# Mutating a minibinder against tRNA-uridine aminocarboxypropyltransferase

Our target is tRNA-uridine aminocarboxypropyltransferase from Alteromonadaceae.

Target sequence: MRAKCHRCHYPLKTCLCEHIKPVHNQTEVVVLQHSKEAVHAKNTVKLLQLSLQNIHCYTGKVAEDFKSLREALSECDDATVVLYPSPESTELTSTYKLQNCSKIKRLIVIDGSWKQAYGLWKRNPWLDKYPFYRLPDNIDGQYGIRKTQVSNGLSTLEAVAFTLQCIESTDTAPLYQLLDAFKQQWYRFSGN

Starting binder: MKVEDLTKKDEIGLFVVKLKSGEFRYLFAKQKGSLKLYAFANPEDESAPPVSSTPVKLEEIESILGEQKDEEKVPVYKNGKLVEVPID

This is the structural model for those sequences.
Amino acid sequence: MRAKCHRCHYPLKTCLCEHIKPVHNQTEVVVLQHSKEAVHAKNTVKLLQLSLQNIHCYTGKVAEDFKSLREALSECDDATVVLYPSPESTELTSTYKLQNCSKIKRLIVIDGSWKQAYGLWKRNPWLDKYPFYRLPDNIDGQYGIRKTQVSNGLSTLEAVAFTLQCIESTDTAPLYQLLDAFKQQWYRFSGN
Amino acid sequence: MKVEDLTKKDEIGLFVVKLKSGEFRYLFAKQKGSLKLYAFANPEDESAPPVSSTPVKLEEIESILGEQKDEEKVPVYKNGKLVEVPID
């Protein structure tokens, strides 16, 4: 078993602790993570969990797996929205429209491949009672982050960071910097 | 299925389409009385969650390559063919 850092839980040789800066987000980020995605080595939700001060992750596939979250949501009136490009979704613009929605208190995001995320959406119809948002296609290249193998795919970290910039005033640059550090470690140890 | 048949849908549907731009995309087609079409994700690449989509006009679609038939499966493009795989 390879030794891991007690703080960031990455191998000591690829420790990310010097790159982790707290991000004091006011909006609660709730991650619905597909059960198979939690073990994926390139998963970026772990990076979010190390940085965001207000984030909670729930792992599952179907509505029954998310019972505790659903009960907590039913007991709270906090304005909740979902980030997923459903047909009813509204496009999230970088500034103007969302400044009028300053009372968003909770952001639900779905973590997984597009197929896993589609399945989570379809198997969790309780999500459909909340407003849905989608990101514009033209945000690639911002902060210098573009996947080399996917023409328009964003990691969960990038999607959350952009959305928080749109809906609150918190500085999310530390998230992108952490992602850069993570990608550099990945390149070094995946045989680039 | 012909592209114009999308105007006859009353329910949400998931399709794989080829756009006149040459891109392959998943397409949601939805809504009573008003057709709304949104392209997202690349059926040739399973690696990233979809967080964005683009409104699409009917005239931007070259052809419909397939329609989801089983809610427990999604069409993916492999080796020049659409195959349905479980959504897990």
């Amino acid at each position: 078993m390879r030794a891991k850092c007690h703080r960031c839980h990455y191998p000591l040789k690829t420790c990310l602790c010097e790159h982790i800066k707290p991000v004091h987000n006011q909006t609660e980020v709730v991650v619905l993570q597909h059960s198979k995605e939690a073990v994926h080595a390139k998963n970026t939700v772990k990076l979010l969990q190390l940085s965001l001060q207000n984030i909670h992750c729930y792992t599952g596939k179907v509505a029954e797996d998310f019972k505790s979250l659903r009960e907590a949501l039913s007991e709270c009136d906090d304005a909740t929205v979902v980030l997923y490009p459903s047909p009813e979704s509204t496009e999230l613009t970088s500034t103007y429209k969302l400044q009028n929605c300053s009372k968003i208190k909770r952001l639900i995001v779905i973590d997984g491949s597009w197929k896993q995320a589609y399945g989570l959406w379809k198997r969790n119809p309780w999500l459909d009672k909340y407003p849905f948002y989608r990101l514009p296609d033209n945000i690639d290249g911002q902060y210098g982050i573009r996947k080399t193998q996917v023409s328009n795919g964003l990691s969960t970290l990038e999607a959350v960071a952009f959305t928080l910039q749109c809906i609150e005033s918190t500085d999310t640059a530390p998230l992108y910097q952490l992602l850069d550090a993570f990608k550099q470690q990945w390149y070094r140890f995946s045989g680039n | 299925m012909k592209v114009e048949d999308l105007t006859k849908k009353d329910e949400i549907g998931l399709f794989v389409v080829k756009l006149k731009s040459g891109e392959f995309r998943y397409l949601f087609a939805k809504q009573k009385g008003s057709l709304k079409l949104y392209a997202f994700a690349n059926p040739e690449d399973e690696s990233a969650p979809p967080v964005s989509s683009t409104p699409v006009k009917l005239e931007e679609i070259e052809s419909i390559l397939g329609e989801q038939k089983d809610e427990e499966k999604v069409p993916v493009y492999k080796n020049g063919k659409l195959v349905e795989v479980p959504i897990d």

Every structure and binding outcome we discuss is computed rather than measured.

## 1. p.Pro55Ile

The starting binder is our first template, meaning the best design so far. Its loop residue Pro55 only grazes target Arg134. The predicted outcome for p.Pro55Ile, compared with the template, is a wash. Isoleucine makes the same marginal contact, so we keep proline.

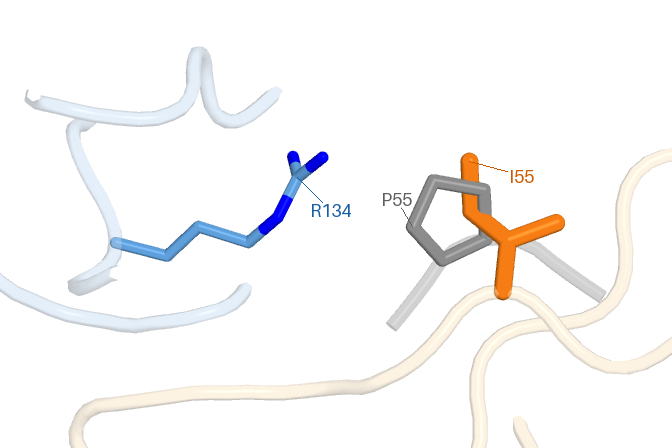
Here is p.Pro55Ile near target Arg134, with the old side chain gray, the new one orange and the target blue. Dashes in these pictures mark polar contacts in a single prediction; the discussion ignores those that don't recur across predictions.

## 2. p.Phe28Asp/p.Asp88Leu

Binder Phe28, on strand 2, rests against target Pro87, Tyr118 and Trp121, while the backbone of binder Asp88 hydrogen-bonds to target His34 and Arg123. Of the template and this candidate, the better predicted binder is the template, by far. No reliable bound arrangement emerges. Putting a charge into an aromatic cluster is a likely cause, though we cannot separate the mutations.

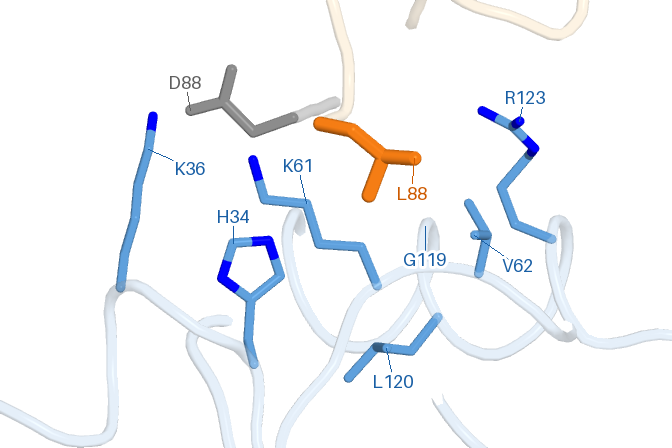
We see p.Asp88Leu with target residues including His34, Gly119 and Arg123.

## 3. p.Val74Glu

On binder strand 5, Val74 nestles among target Trp114, Lys115 and Tyr118. Once p.Val74Glu is made, the modelled interaction is severely undermined. The binder finds no convincing placement, probably because burying a carboxylate against those rings costs more than the lysine can repay.

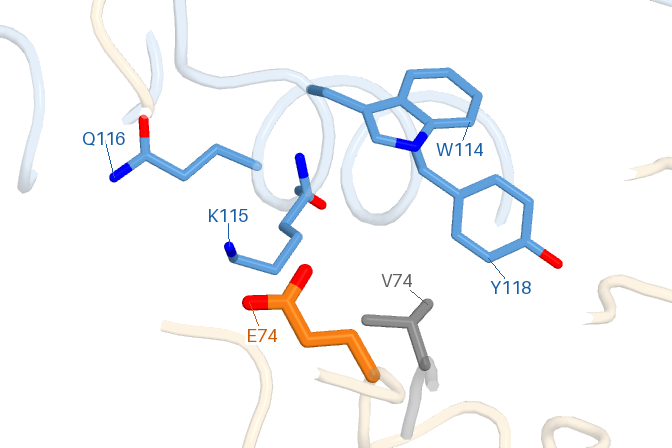
This is p.Val74Glu beside target Trp114, Lys115, Gln116 and Tyr118.

## 4. p.Glu46Phe

Binder loop residue Glu46 brushes target Ser113, Trp114 and Lys115. The predicted interface after p.Glu46Phe is plausibly as stable as before. The ring only skims the serine and tryptophan, apparently burying little, and binder Lys30 stops leaning on target Glu88. Our template stands.

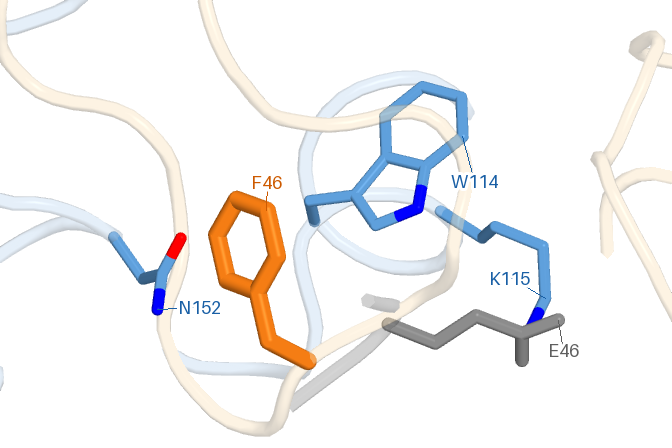
Target Trp114, Lys115 and Asn152 appear with p.Glu46Phe.

## 5. p.Tyr26Leu

Back on strand 2, binder Tyr26 lies against target Trp114. Carrying p.Tyr26Leu, the binder forms a predicted interaction stronger than the template's, and becomes our new template.

Leucine keeps the tryptophan contact. Binder Phe40 now meets target Pro85 and Tyr118, and the backbone of binder Asn42 hydrogen-bonds to target Trp114, although binder Val51 lets go of target Leu135 and Leu154. Perhaps the smaller hydrophobic side chain lets its neighbours settle closer.

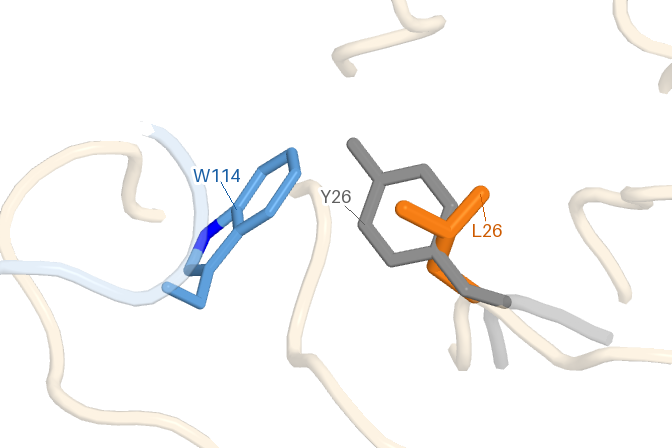
Here p.Tyr26Leu sits beside target Trp114.

## 6. p.Glu46Asp

In this template, Glu46 makes a backbone hydrogen bond to target Ser113 and a salt bridge to target Lys115. Predicted affinity following p.Glu46Asp turns out essentially unchanged. Aspartate keeps the hydrogen bond and trades the bridge for close contact with target Trp114 and Lys115, while the binder's tail loses some contacts. The bridge seems dispensable, but glutamate stays.

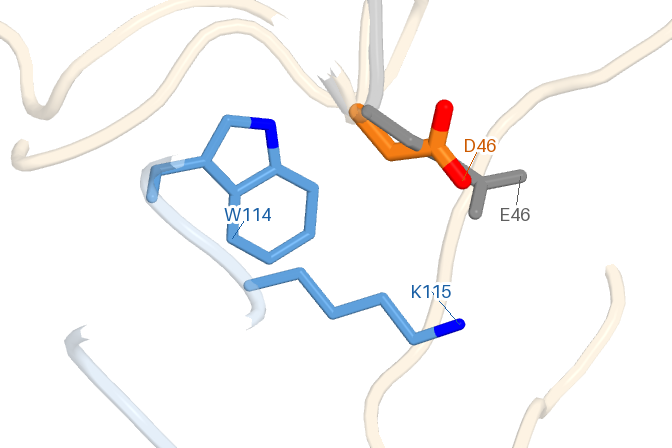
We see p.Glu46Asp with target Trp114 and Lys115.

## 7. p.Tyr38Arg

Binder Tyr38, on strand 3, lies along target Arg134 and hydrogen-bonds to it. The computed outcome for p.Tyr38Arg, against the template, is a gain, and we carry it forward. Arginine still touches target Arg134 and adds a salt bridge to target Asp137, which may offset the repulsion between the positive charges.

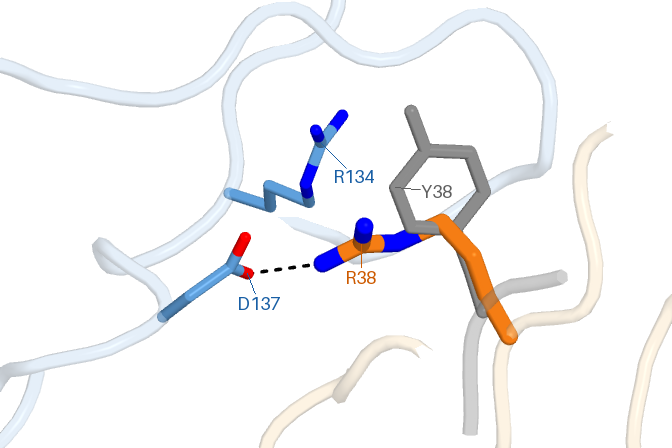
This is p.Tyr38Arg with target Arg134 and Asp137.

## 8. p.Phe28Tyr

We return to binder Phe28, still against target Pro87, Tyr118 and Trp121. Of the template and this candidate, neither is predicted to bind better. Tyrosine retains only the proline contact, so the contacts alone don't explain the tie. An aromatic ring may suffice here, and we keep phenylalanine.

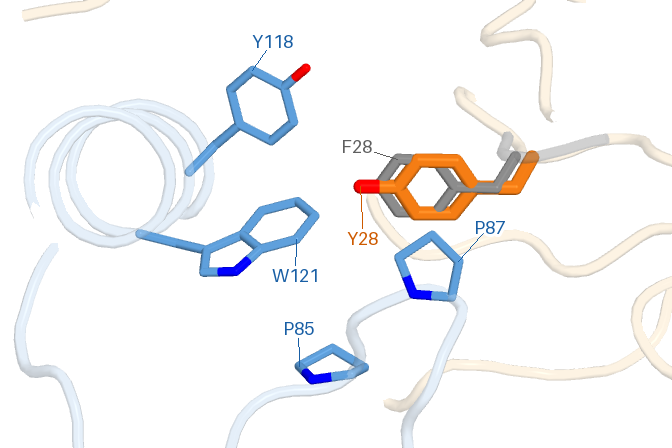
Target Pro85, Pro87, Tyr118 and Trp121 accompany p.Phe28Tyr.

## 9. p.Ala41Leu

On strand 3, the methyl group of binder Ala41 touches target Trp114. Once p.Ala41Leu is made, the predicted interaction is greatly weakened. Leucine loses the tryptophan and merely grazes target Val150, while binder Phe40 leaves target Tyr118. We can infer a space too tight for the larger side chain.

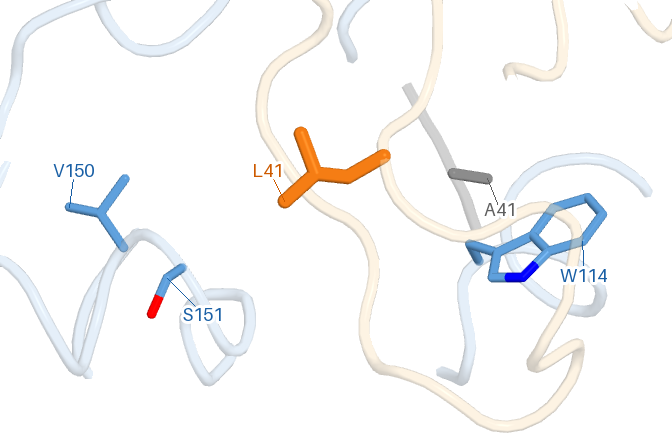
Here is p.Ala41Leu with target Trp114, Val150 and Ser151.

## 10. p.Val56Ile

Binder loop residue Val56 has no lasting contact with the target. The modelled interface after p.Val56Ile is plausibly as stable as before. Isoleucine makes none either, which probably explains the tie, and the template stays.

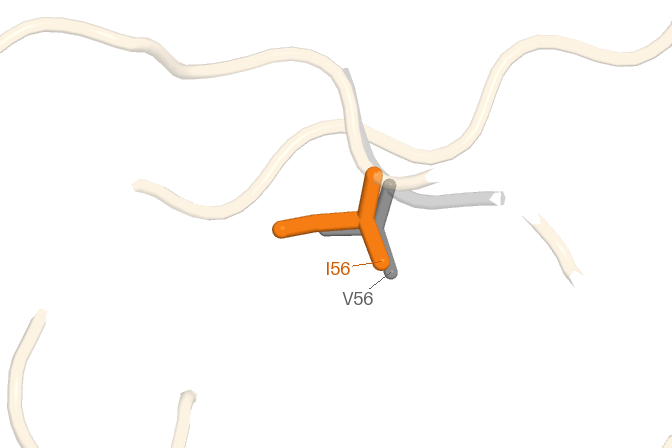
We see p.Val56Ile with no target residue near enough to draw.

## 11. p.Ile12Lys/p.Ile87Leu

Both positions lie in binder loops: Ile12 touches target Pro87, and Ile87 meets target Tyr118, Gly119 and Lys122. Carrying both mutations, the binder forms a predicted interaction that roughly matches the template's. The new lysine pairs with target Glu88, and the leucine adds contact and a backbone hydrogen bond with target Arg123. These additions may only balance the lost proline contact, and we retain the template.

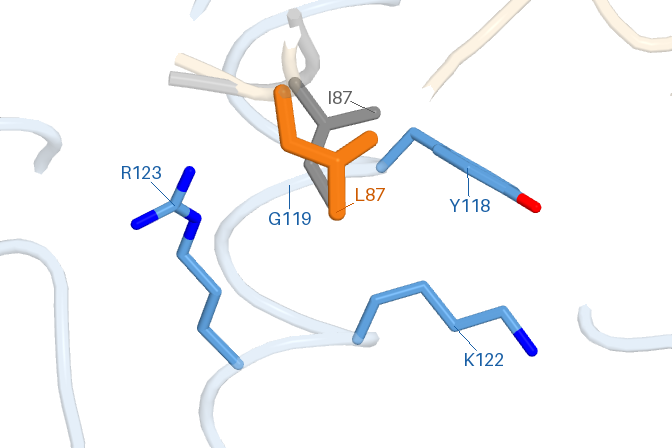
This is p.Ile87Leu with target Tyr118, Gly119, Lys122 and Arg123.

## 12. p.Phe24Lys/p.Ile87Leu

Binder Phe24, on strand 2, has no persistent target contact, while binder Ile87 again starts against target Tyr118, Gly119 and Lys122. Predicted affinity following this pair turns out higher, and both mutations enter the template.

Binder Lys24 stays off the interface, and the leucine holds target Tyr118 and Gly119. Binder Glu46, Pro49 and Pro50 gain contacts with target Ser113, Gly112 and Pro85, respectively, while binder Arg38 loses its salt bridge. A better-seated loop may be responsible. The previous candidate makes it tempting to credit Lys24, but neither mutation is tested alone.

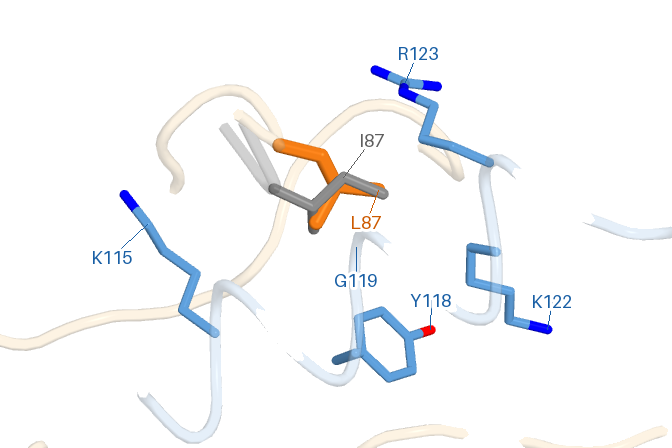
Target Lys115, Tyr118, Gly119, Lys122 and Arg123 appear with p.Ile87Leu.

## 13. p.Asn42His

Binder loop residue Asn42 now only brushes target Trp114. The predicted outcome for p.Asn42His, against the template, is a loss. Histidine gains a backbone hydrogen bond to that tryptophan, but the loop's new contacts with target Ser113, Gly112 and Pro85 disappear, plausibly the greater cost.

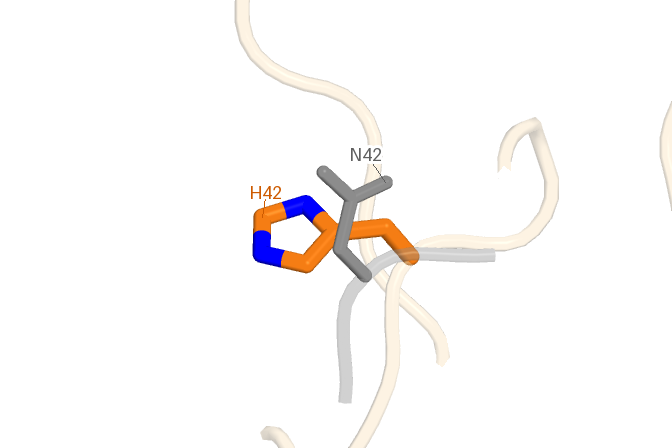
Here is p.Asn42His, with no target residue close enough to show.

## 14. p.Arg38His

Binder Arg38 now simply sits near the like-charged target Arg134. Of the template and this candidate, the better predicted binder is the template. Histidine touches target Arg134 and hydrogen-bonds to the backbone of target Pro85, yet the same loop contacts vanish. Easing the repulsion apparently fails to compensate.

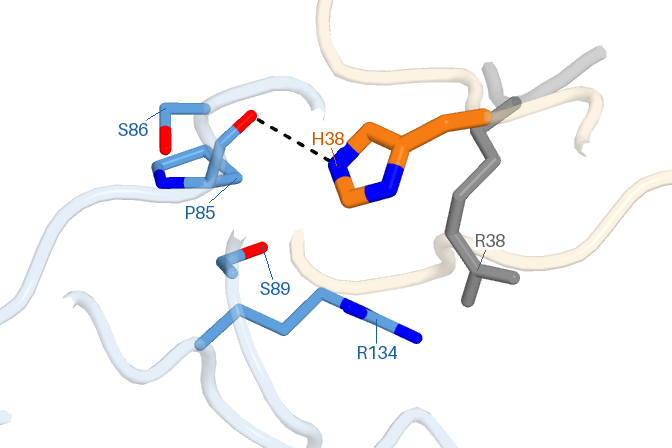
We see p.Arg38His with target Pro85, Ser86, Ser89 and Arg134.

## 15. p.Asp45Asn

Binder loop residue Asp45 skims target Trp114 and Asn152. Once p.Asp45Asn is made, the predicted interaction is preserved. Asparagine makes the same light contacts, suggesting that the charge matters little. We keep aspartate.

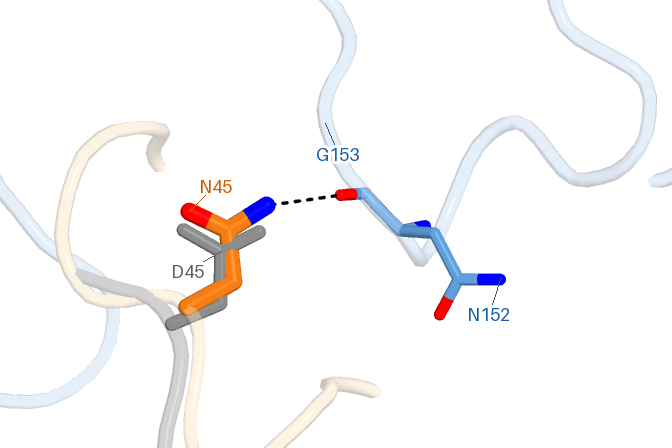
This is p.Asp45Asn near target Asn152 and Gly153.

## 16. p.Ser53Glu

Further along the loop, binder Ser53 lightly touches target Pro85, Arg134 and Asp137. The modelled interface after p.Ser53Glu is plausibly less stable. Glutamate presses against the proline and forms a salt bridge with the arginine, but binder Glu46, Pro49 and Pro50 again lose contacts. An attractive charge pair may be pulling the loop out of place.

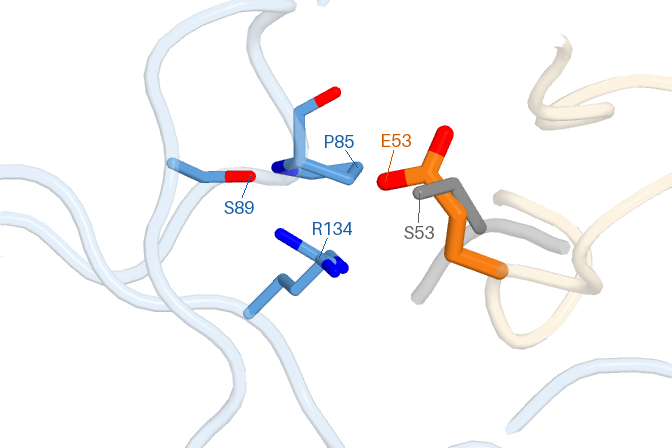
Target Pro85, Ser89 and Arg134 accompany p.Ser53Glu.

## 17. p.Asp88Glu

The binder's terminal Asp88 touches target His34 and pairs with target Lys115. Carrying p.Asp88Glu, the binder is expected to hold about as well as the template. Glutamate keeps the salt bridge and hydrogen-bonds to the histidine through its backbone, so either acid seems to serve. Aspartate stays.

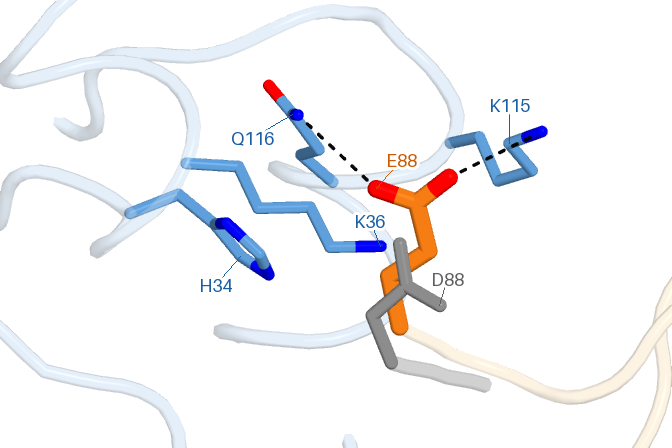
Here is p.Asp88Glu with target His34, Lys36, Lys115 and Gln116.

## 18. p.Ala41Ile/p.Gln68Glu

Binder Ala41 touches target Trp114, while binder loop residue Gln68 rests on target Tyr118 and hydrogen-bonds to it. Predicted affinity following this pair turns out far lower. Glutamate keeps those tyrosine contacts and adds a salt bridge to target Lys122, but binder Ile41 and Val74 both lose the tryptophan. Crowding at position 41 is the likely cause, echoing p.Ala41Leu, though the mutations aren't separated.

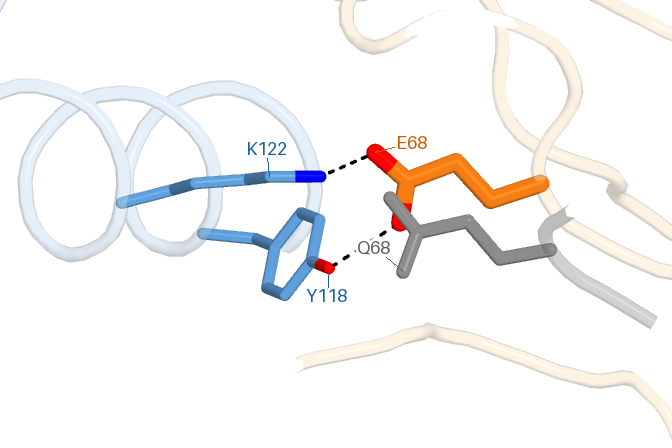
We see p.Gln68Glu with target Tyr118 and Lys122.

## What this target wants

Our best design is candidate 12, carrying p.Phe24Lys/p.Tyr26Leu/p.Tyr38Arg/p.Ile87Leu. It is predicted to bind far better than the start, with a confidently modelled interface.

Final binder: MKVEDLTKKDEIGLFVVKLKSGEKRLLFAKQKGSLKLRAFANPEDESAPPVSSTPVKLEEIESILGEQKDEEKVPVYKNGKLVEVPLD

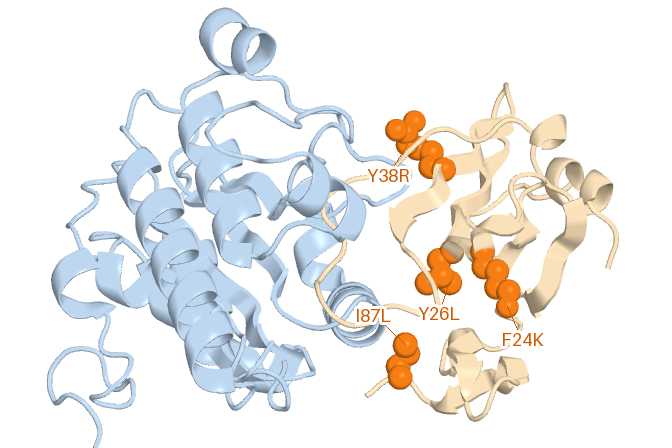
The whole complex shows the target in pale blue, the binder in pale orange and the mutated side chains as orange spheres.

The predictions favor a closely fitted hydrophobic surface around the target helix bearing Trp114 and Tyr118. Binder Leu26, Ala41, Pro50, Val74 and Val76 surround the tryptophan, while binder Leu14, Phe28, Gln68 and Leu87 meet the tyrosine. The preferred choices are leucine over tyrosine at 26, an aromatic ring at 28, a tiny side chain at 41 and a nonpolar one at 74.

Around that core, the predictions favor binder Arg38 over tyrosine or histidine, and Lys24 together with Leu87, while accepting either acid at binder position 88. They disfavor acids in the hydrophobic patch, bulk at 41, and new polar contacts that come at the price of lifting binder Glu46, Pro49 and Pro50 from target Ser113, Gly112 and Pro85.